# Nanobody mutations against a response regulatory domain

The target was a response regulatory domain-containing protein from Pseudomonadota.

Target sequence: MDKEQPTVVVIDDDLATRESLSRLLRSVGFKVQLWRSVDEFLASGRPNGPACLVLDVRLPGRSGLDYQRELTAAETRIPVIFITGHADIQMSVQAMKGGAIKFLTKPFRDEDLLDAVQLALAQDRAWRGGL

Starting nanobody: QVQLQESGGGLVQPGGSLRLSCAASGTSFSIYGLGWYRQAPGKERELVASINIDGDPYYAESVEGRFTISRDNVKNTLYLQMNSLKPEDTAMYYCRDFMRNSWGQGTQVTVSS

Modelled complex:
Amino acid sequence: MDKEQPTVVVIDDDLATRESLSRLLRSVGFKVQLWRSVDEFLASGRPNGPACLVLDVRLPGRSGLDYQRELTAAETRIPVIFITGHADIQMSVQAMKGGAIKFLTKPFRDEDLLDAVQLALAQDRAWRGGL
Amino acid sequence: QVQLQESGGGLVQPGGSLRLSCAASGTSFSIYGLGWYRQAPGKERELVASINIDGDPYYAESVEGRFTISRDNVKNTLYLQMNSLKPEDTAMYYCRDFMRNSWGQGTQVTVSS
Repeated sequence: MDKEQPTVVVIDDDLATRESLSRLLRSVGFKVQLWRSVDEFLASGRPNGPACLVLDVRLPGRSGLDYQRELTAAETRIPVIFITGHADIQMSVQAMKGGAIKFLTKPFRDEDLLDAVQLALAQDRAWRGGL
Repeated sequence: QVQLQESGGGLVQPGGSLRLSCAASGTSFSIYGLGWYRQAPGKERELVASINIDGDPYYAESVEGRFTISRDNVKNTLYLQMNSLKPEDTAMYYCRDFMRNSWGQGTQVTVSS
């Protein structure tokens, strides 16, 4: 059943970005979890039900791309959308080769993020419903 | 399946007002978000406003202070009150149910002298 309210997990160390994304995402009906780091998210575990992860490529300590590889190695299945304040063709290639749903450069259009989230949630539902 | 139908568009002079409606039918009303998008000729479709079941709205910067989104959960109807209309608001306006990723067919708003 796909009527369970989806959760969007946002990991970004910038308060303004977390708050802005939360306002948009909540307004379209998603539950939102906000974290400053991937370690905080991993300690909590992925949310129940359909979910996706919006992850800043640049986090204190280690990059979001490093964590994407760690999520894969830990077999944590959650679709990932990367965001970054810096355009970098090599980073976008690495992210997409690693299986990311989308790579977005700040500032991005609201509809670009919402479209990426919908695609990611559809992928997560397919993974979870395939049993 | 939810079915969405927009109405209320038309031709209006700059500074005028219009009220758009979107009726939802078919299935039970969603507990998720609803929104209005617009698409002007030659431009990509953009989010104008959205509102969740609790009435928490979000507005694009270009319309904040001029447009008001609201929903009537009993009538399964979404509204967009558009005041102080400008020529750049000219577009086809669509409603969207985010949970179902469903779109209406659109209603044209034209703001010109």

All structures and changes in binding described here were computed, and none was measured.

1. The first candidate changed binder Ser28 to Thr, Ile53 to Glu, Tyr58 to Leu and Met99 to Phe. Ser28 and Ile53 had no lasting contacts, Tyr58 lay against target Leu24 and hydrogen-bonded to Asp110, and Met99 touched target Pro6. The result was a better predicted binder and became the reference, the design on which further mutations were made. Thr28 stayed free, while Glu53 hydrogen-bonded to target Gln5, Leu58 rested on target Arg23, Leu24 and Ser27, and Phe99 covered target Asp2 and Pro6. Binder Arg96 also gained a salt bridge to target Asp115. Any of these additions may have contributed.

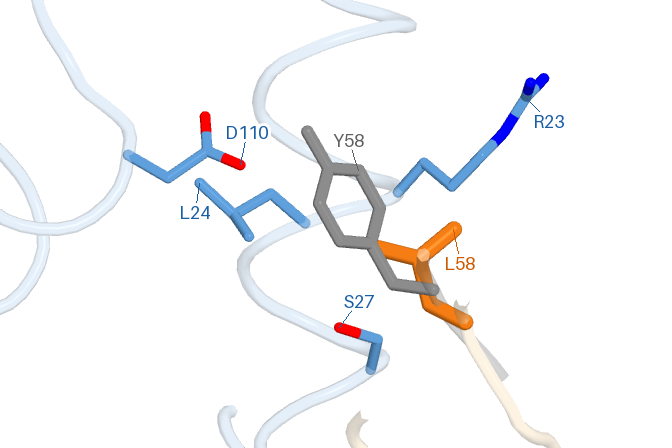
Tyr58 to Leu, with the old side chain gray, the new one orange, and target Arg23, Leu24, Ser27 and Asp110 blue. Throughout, dashed lines are the polar contacts of just the one model drawn; the text goes by what most predictions agree on, which may be fewer bonds.

2. Ser30 to Thr and Glu53 to Thr altered a residue that grazed target Asp2 and the partner of target Gln5. The pair was expected to hurt greatly, and no reliable binding arrangement emerged. Threonine may have been too short to reach Gln5, although the starting design had docked without that bond.

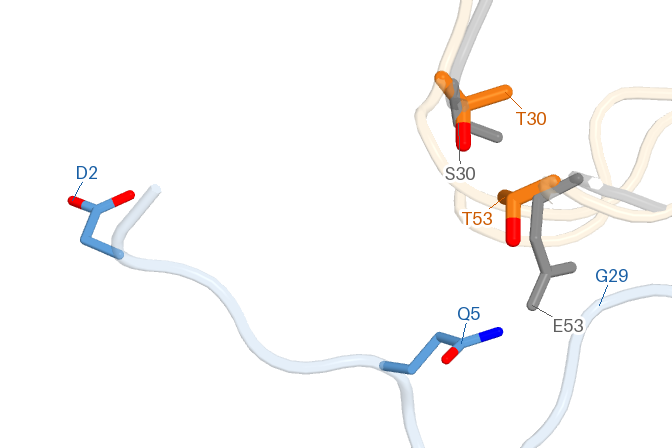
Glu53 to Thr and Ser30 to Thr, with target Asp2, Gln5 and Gly29.

3. Arg96 to Lys came with Phe98 to Tyr. Arg96 had formed salt bridges with target Glu111 and Asp115, while Phe98 lay on target Val28 and bonded through its backbone to target Gln118. This candidate was a poorer predicted binder. Tyr98 kept those contacts and added target Leu114, but Lys96 only brushed Gln118. The lost salt bridges were the likelier cause, since lysine spans neighboring acids less readily than arginine.

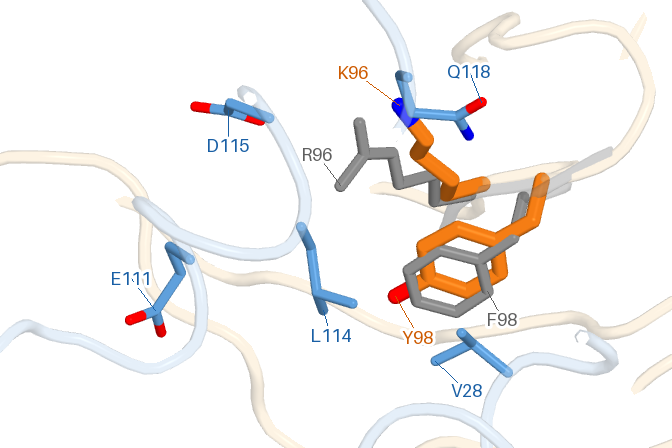
Phe98 to Tyr and Arg96 to Lys, with target Val28, Glu111, Asp115 and Gln118.

4. This candidate combined Ile31 to Phe, Phe98 to Leu, Phe99 to Ser and Asn101 to Arg. The Ile31 backbone had bonded to target Asp2, and the three CDR3 residues had touched target Asp2, Pro6, Val28 and Gln118. The mutations were predicted to destabilize the complex severely. The nanobody could not be placed with confidence, perhaps because two rings that covered nonpolar target surface were gone.

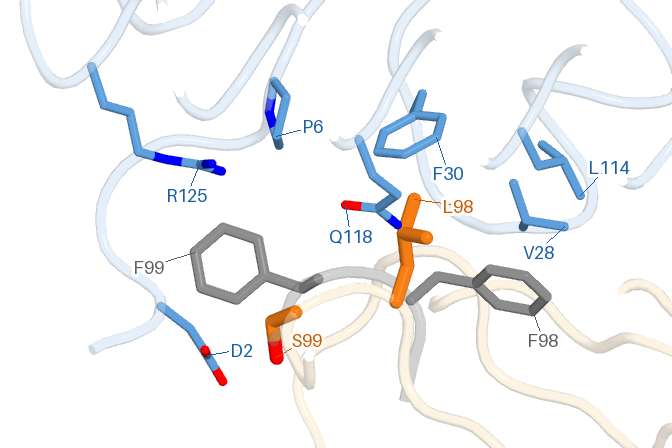
Phe98 to Leu and Phe99 to Ser, overlaid on the reference pose near target Pro6, Val28 and Gln118.

5. Ser30 to Gly was paired with Asn52 to Asp. Ser30 had skimmed target Asp2, whereas Asn52 sat against target Ser27 and hydrogen-bonded to the backbone of target Arg26. A far poorer predicted binder resulted, with no dependable pose. Aspartate lacks the amide that lets asparagine donate a bond to a backbone carbonyl, though glycine may also have loosened CDR1.

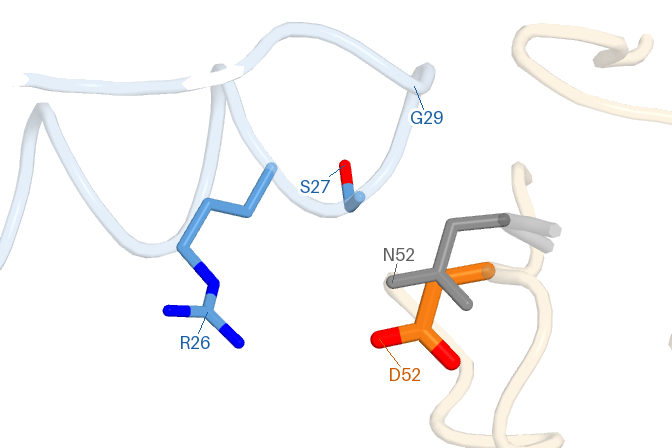
Asn52 to Asp, with target Arg26, Ser27 and Gly29.

6. Ser30 to Asp and Ile31 to Tyr changed two CDR1 neighbors of target Asp2, one touching it lightly and one through a backbone bond. They were expected to hurt. Neither new residue held a contact, and binder Phe99 lost Asp2 as well. Repulsion between the two aspartates was a possible cause.

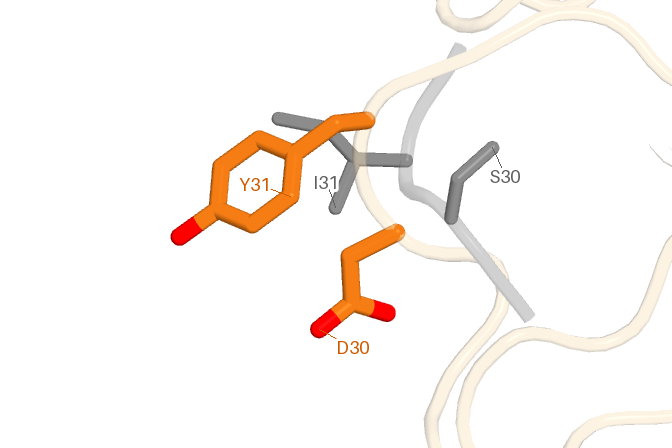
Ser30 to Asp and Ile31 to Tyr, with the old binder overlaid on the new pose.

7. The mutations were Tyr32 to Leu, Ser50 to Gly, Arg96 to Asn and Phe99 to Leu. Tyr32 and Phe99 had lain along the target's N-terminal loop, Ser50 had hydrogen-bonded to target Ser27, and Arg96 had paired with target Glu111 and Asp115. Strong destabilization was predicted. No trustworthy pose remained, plausibly because a hydroxyl, a charge and two rings were removed at once.

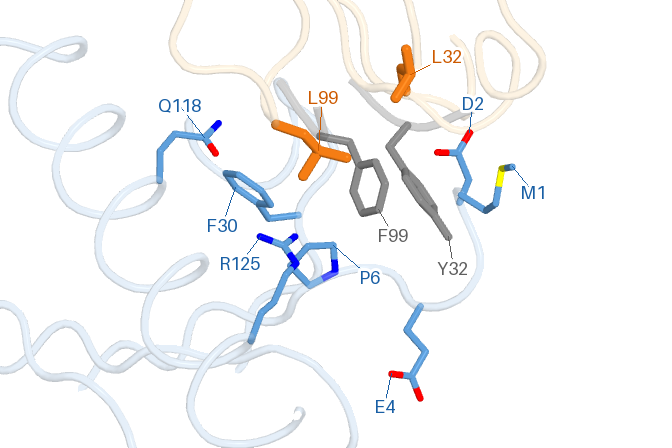
Phe99 to Leu and Tyr32 to Leu, overlaid on the reference pose near target Asp2, Glu4 and Pro6.

8. Tyr32 to Phe was joined by Arg100 to Phe. Tyr32 had touched target Asp2 and Gln5, bonding to the latter's backbone, and Arg100 had a salt bridge to Asp2. The pair was predicted to stabilize the complex, and this candidate became the reference. Neither new ring made a persistent contact in this model, and binder Phe99 shifted from target Asp2 to Lys3. These contacts did not explain the gain.

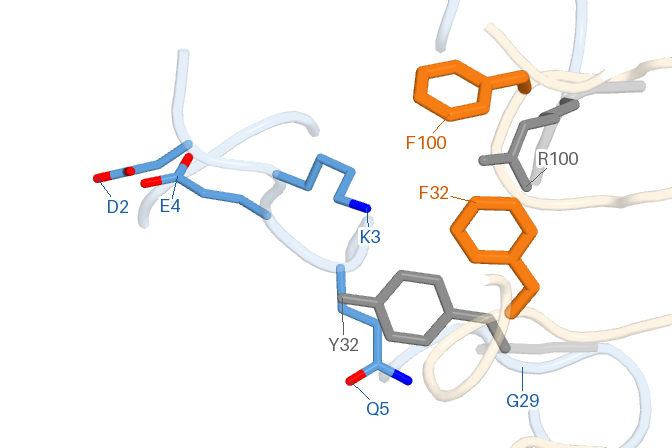
Tyr32 to Phe and Arg100 to Phe, with target Asp2, Lys3 and Gln5.

9. Ser50 to Asn and Phe98 to Gln replaced a hydrogen-bond partner of target Ser27 and the ring on target Val28. The candidate was a much poorer predicted binder, and its placement was uncertain. Asparagine may have fitted badly where serine sat, or glutamine may have been too polar for the valine's surroundings.

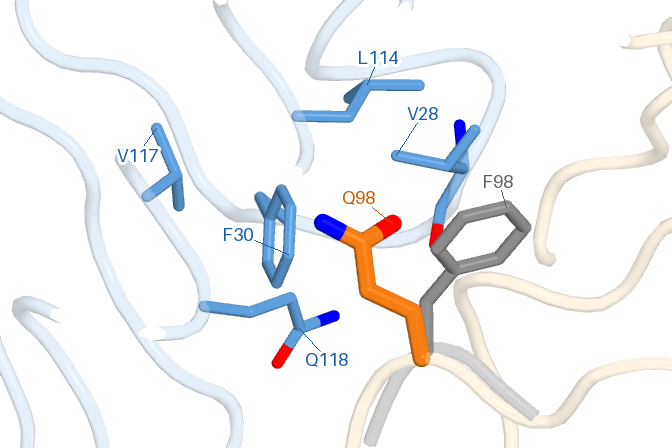
Phe98 to Gln, overlaid on the reference pose near target Val28, Phe30 and Leu114.

10. Thr28 to Glu and Pro57 to Ser involved binder residues with no regular target contact. They were expected to help and were carried into the new reference. Both positions remained free. The backbone of binder Leu47 gained a hydrogen bond to target Glu111, which lost its bonds to binder Tyr37 and Arg96. That exchange offered no clear reason for the improvement.

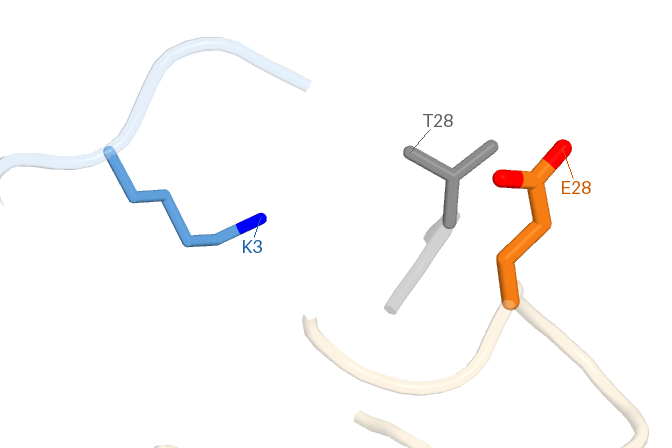
Thr28 to Glu, with target Lys3.

11. This candidate carried Phe32 to Gly, Gly33 to Ala, Phe98 to Leu and Phe100 to Tyr. In the updated reference, Phe32 lay against target Glu4, Gln5 and Gly29, and Phe100 against target Met1 and Lys3. Gly33 grazed target Val28 and Gly29, and Phe98 still covered Val28. The set was expected to hurt badly and gave no convincing pose. Lost aromatic packing at binder positions 32 and 98 was one plausible cause.

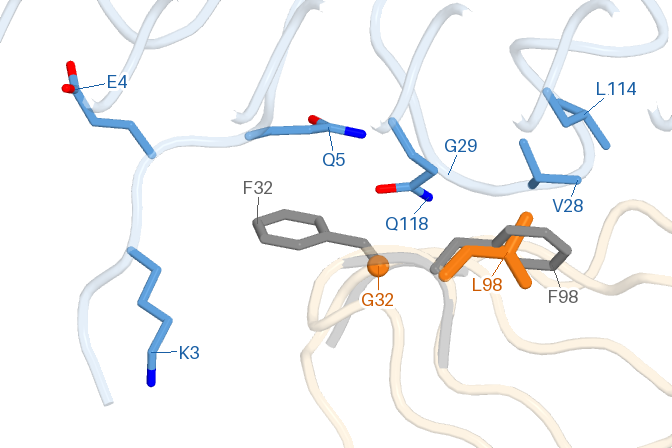
Phe98 to Leu and Phe32 to Gly, overlaid on the reference pose near target Glu4, Gln5 and Val28.

12. Phe32 to Tyr, Leu58 to Tyr, Phe99 to Met and Phe100 to Arg restored four starting residues. The three rings had lined the target's N-terminal loop, and Leu58 had met target Arg23, Leu24 and Ser27. The reversal was predicted to destabilize the complex. Tyr32 bonded to the backbone of target Lys3 and Tyr58 to target Asp110, but Met99 moved to target Gly29 and Phe30, Arg100 had no stable partner, and binder Asn101 left target Gln118. The new hydrogen bonds apparently did not repay the lost packing.

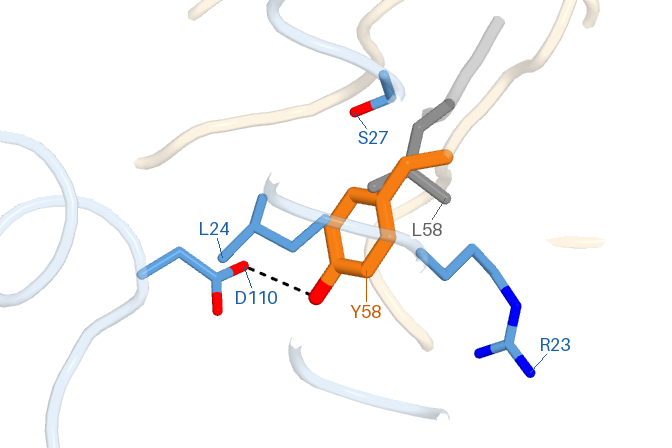
Leu58 to Tyr, with target Arg23, Leu24, Ser27 and Asp110.

13. Phe32 to Tyr, Phe99 to Met and Phe100 to Arg recurred along the target's N-terminal loop, now with Leu58 to Phe beside target Leu24. This was a far poorer predicted binder than the reference. Phe58 touched target Leu24 and Asp110 without a hydrogen bond, Met99 met target Pro6 and Phe30, and Arg100 stayed unengaged. Only a hydroxyl separated this candidate from the preceding one, suggesting that a ring reaching Asp110 needed a polar group to satisfy the acid.

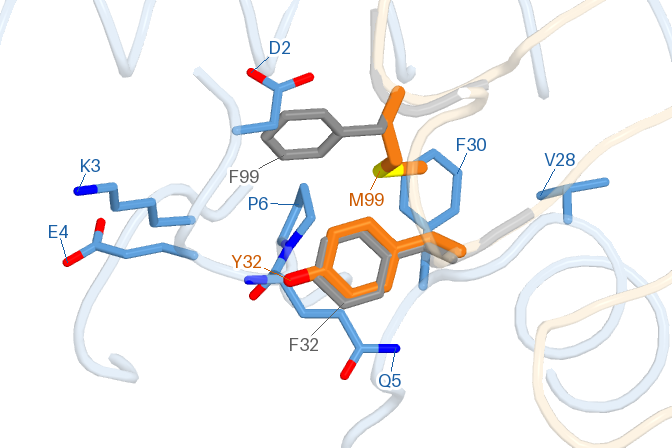
Phe32 to Tyr and Phe99 to Met, with target Gln5, Pro6 and Phe30.

14. Asp56 to Phe and Phe98 to Glu changed a residue at the edge of target Ser27 and the one covering target Val28. A large loss of stability was predicted, and the pose was unresolved. Burying a carboxylate against nonpolar residues would probably be costly, although Phe56 could have shared the blame.

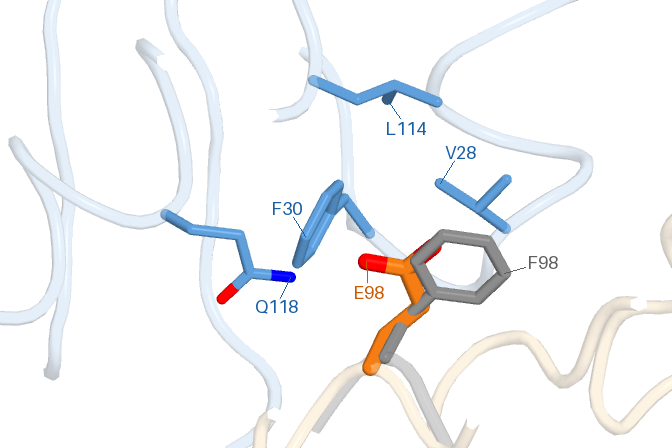
Phe98 to Glu, overlaid on the reference pose near target Val28, Phe30 and Leu114.

15. Phe32 to Asp, Asn52 to Asp, Asp56 to Glu and Phe98 to Leu were made together. The old residues had contacted target Glu4, Gln5, Gln118 and the stretch from Arg26 to Gly29. The mutations were expected to hurt severely, and no credible complex was found. Besides the loss of two rings and an amide, added negative charge near target Glu4 may have mattered.

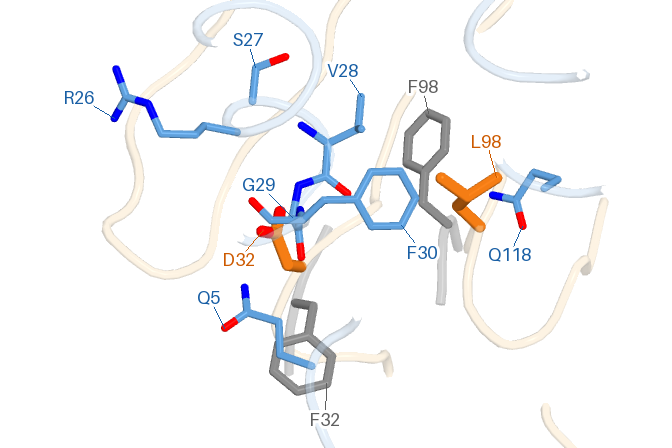
Phe32 to Asp and Phe98 to Leu, overlaid on the reference pose near target Gln5, Val28 and Gly29.

16. Phe98 to Ile and Asn101 to Leu replaced residues resting on target Val28 and Gln118, respectively. The outcome was a much poorer predicted binder with no settled position. As with leucine at binder position 98, hydrophobicity alone may not have substituted for a flat ring, though the loss of Asn101 clouded that reading.

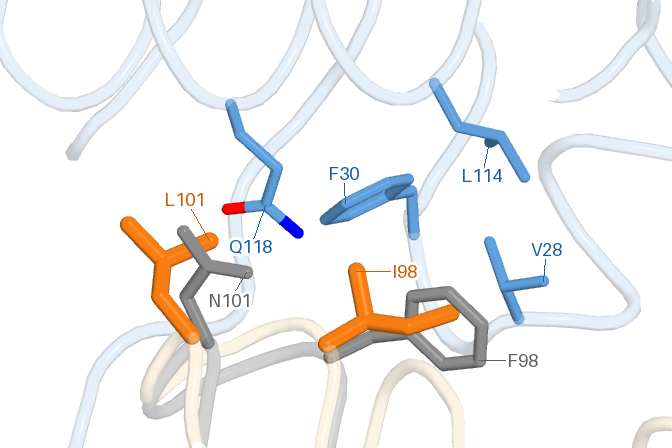
Phe98 to Ile and Asn101 to Leu, overlaid on the reference pose near target Val28 and Gln118.

17. Phe32 to Tyr and Leu58 to Tyr changed the ring on target Glu4, Gln5 and Gly29 and the leucine on target Arg23, Leu24 and Ser27. Predicted binding was essentially unchanged, and the reference was kept. Tyr32 bonded to the backbone of target Lys3 and Gln5, and Tyr58 to target Asp110, seemingly an even trade of packing for hydrogen bonds. The comparison pointed to Phe99 to Met and Phe100 to Arg, as a pair, for the loss in candidate 12.

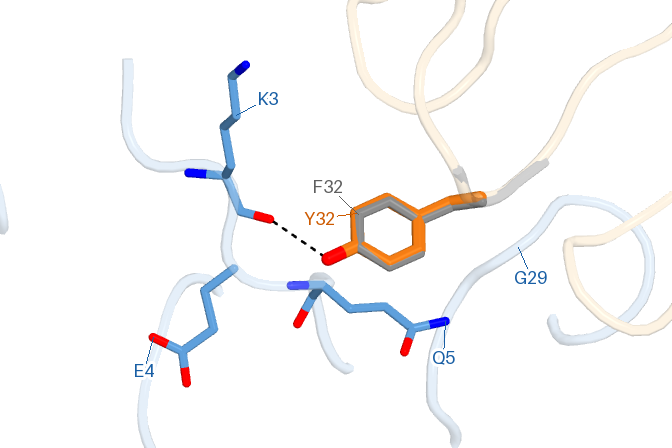
Phe32 to Tyr, with target Lys3, Glu4, Gln5 and Gly29.

Candidate 10 was the best overall, a far better predicted binder than the starting nanobody, with a confidently modelled interface. It accumulated the mutations of candidates 1, 8 and 10, ending with Glu28, Phe32, Glu53, Ser57, Leu58, Phe99 and Phe100.

Final sequence: QVQLQESGGGLVQPGGSLRLSCAASGTEFSIFGLGWYRQAPGKERELVASINEDGDSLYAESVEGRFTISRDNVKNTLYLQMNSLKPEDTAMYYCRDFFFNSWGQGTQVTVSS

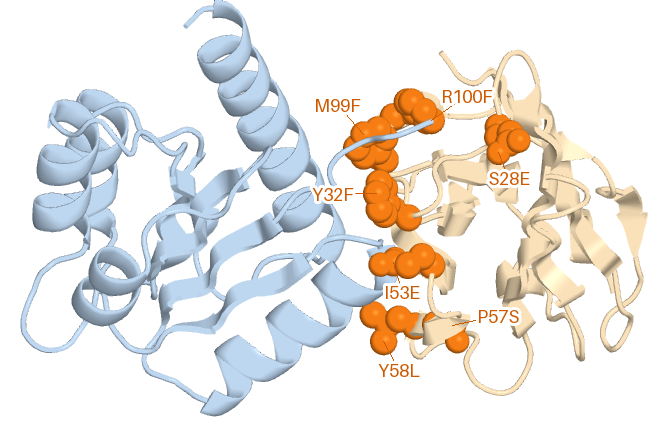
The final complex, with the target pale blue, the binder pale orange and side chains that differ from the start as orange spheres.

The predictions favored an aromatic ring at binder position 98, over target Val28, and further rings at 32, 99 and 100 along the target's N-terminal loop. They favored small polar residues, Ser50 and Asn52, against target Arg26 and Ser27, and Arg96 opposite target Asp115. Binder position 58 accepted leucine on the helix around target Leu24, or tyrosine bonded to target Asp110. The best design also linked Glu53 to target Gln5, Asn101 to target Gln118, and framework Glu44 to target Arg109.

The predictions argued against phenylalanine at binder position 58 and against giving up Phe99 and Phe100 together. Every candidate that placed a nonaromatic residue at 98, or replaced Ser50, Asn52 or Arg96, was also a poorer predicted binder, although each of those mutations came with others and its individual cost remained an inference.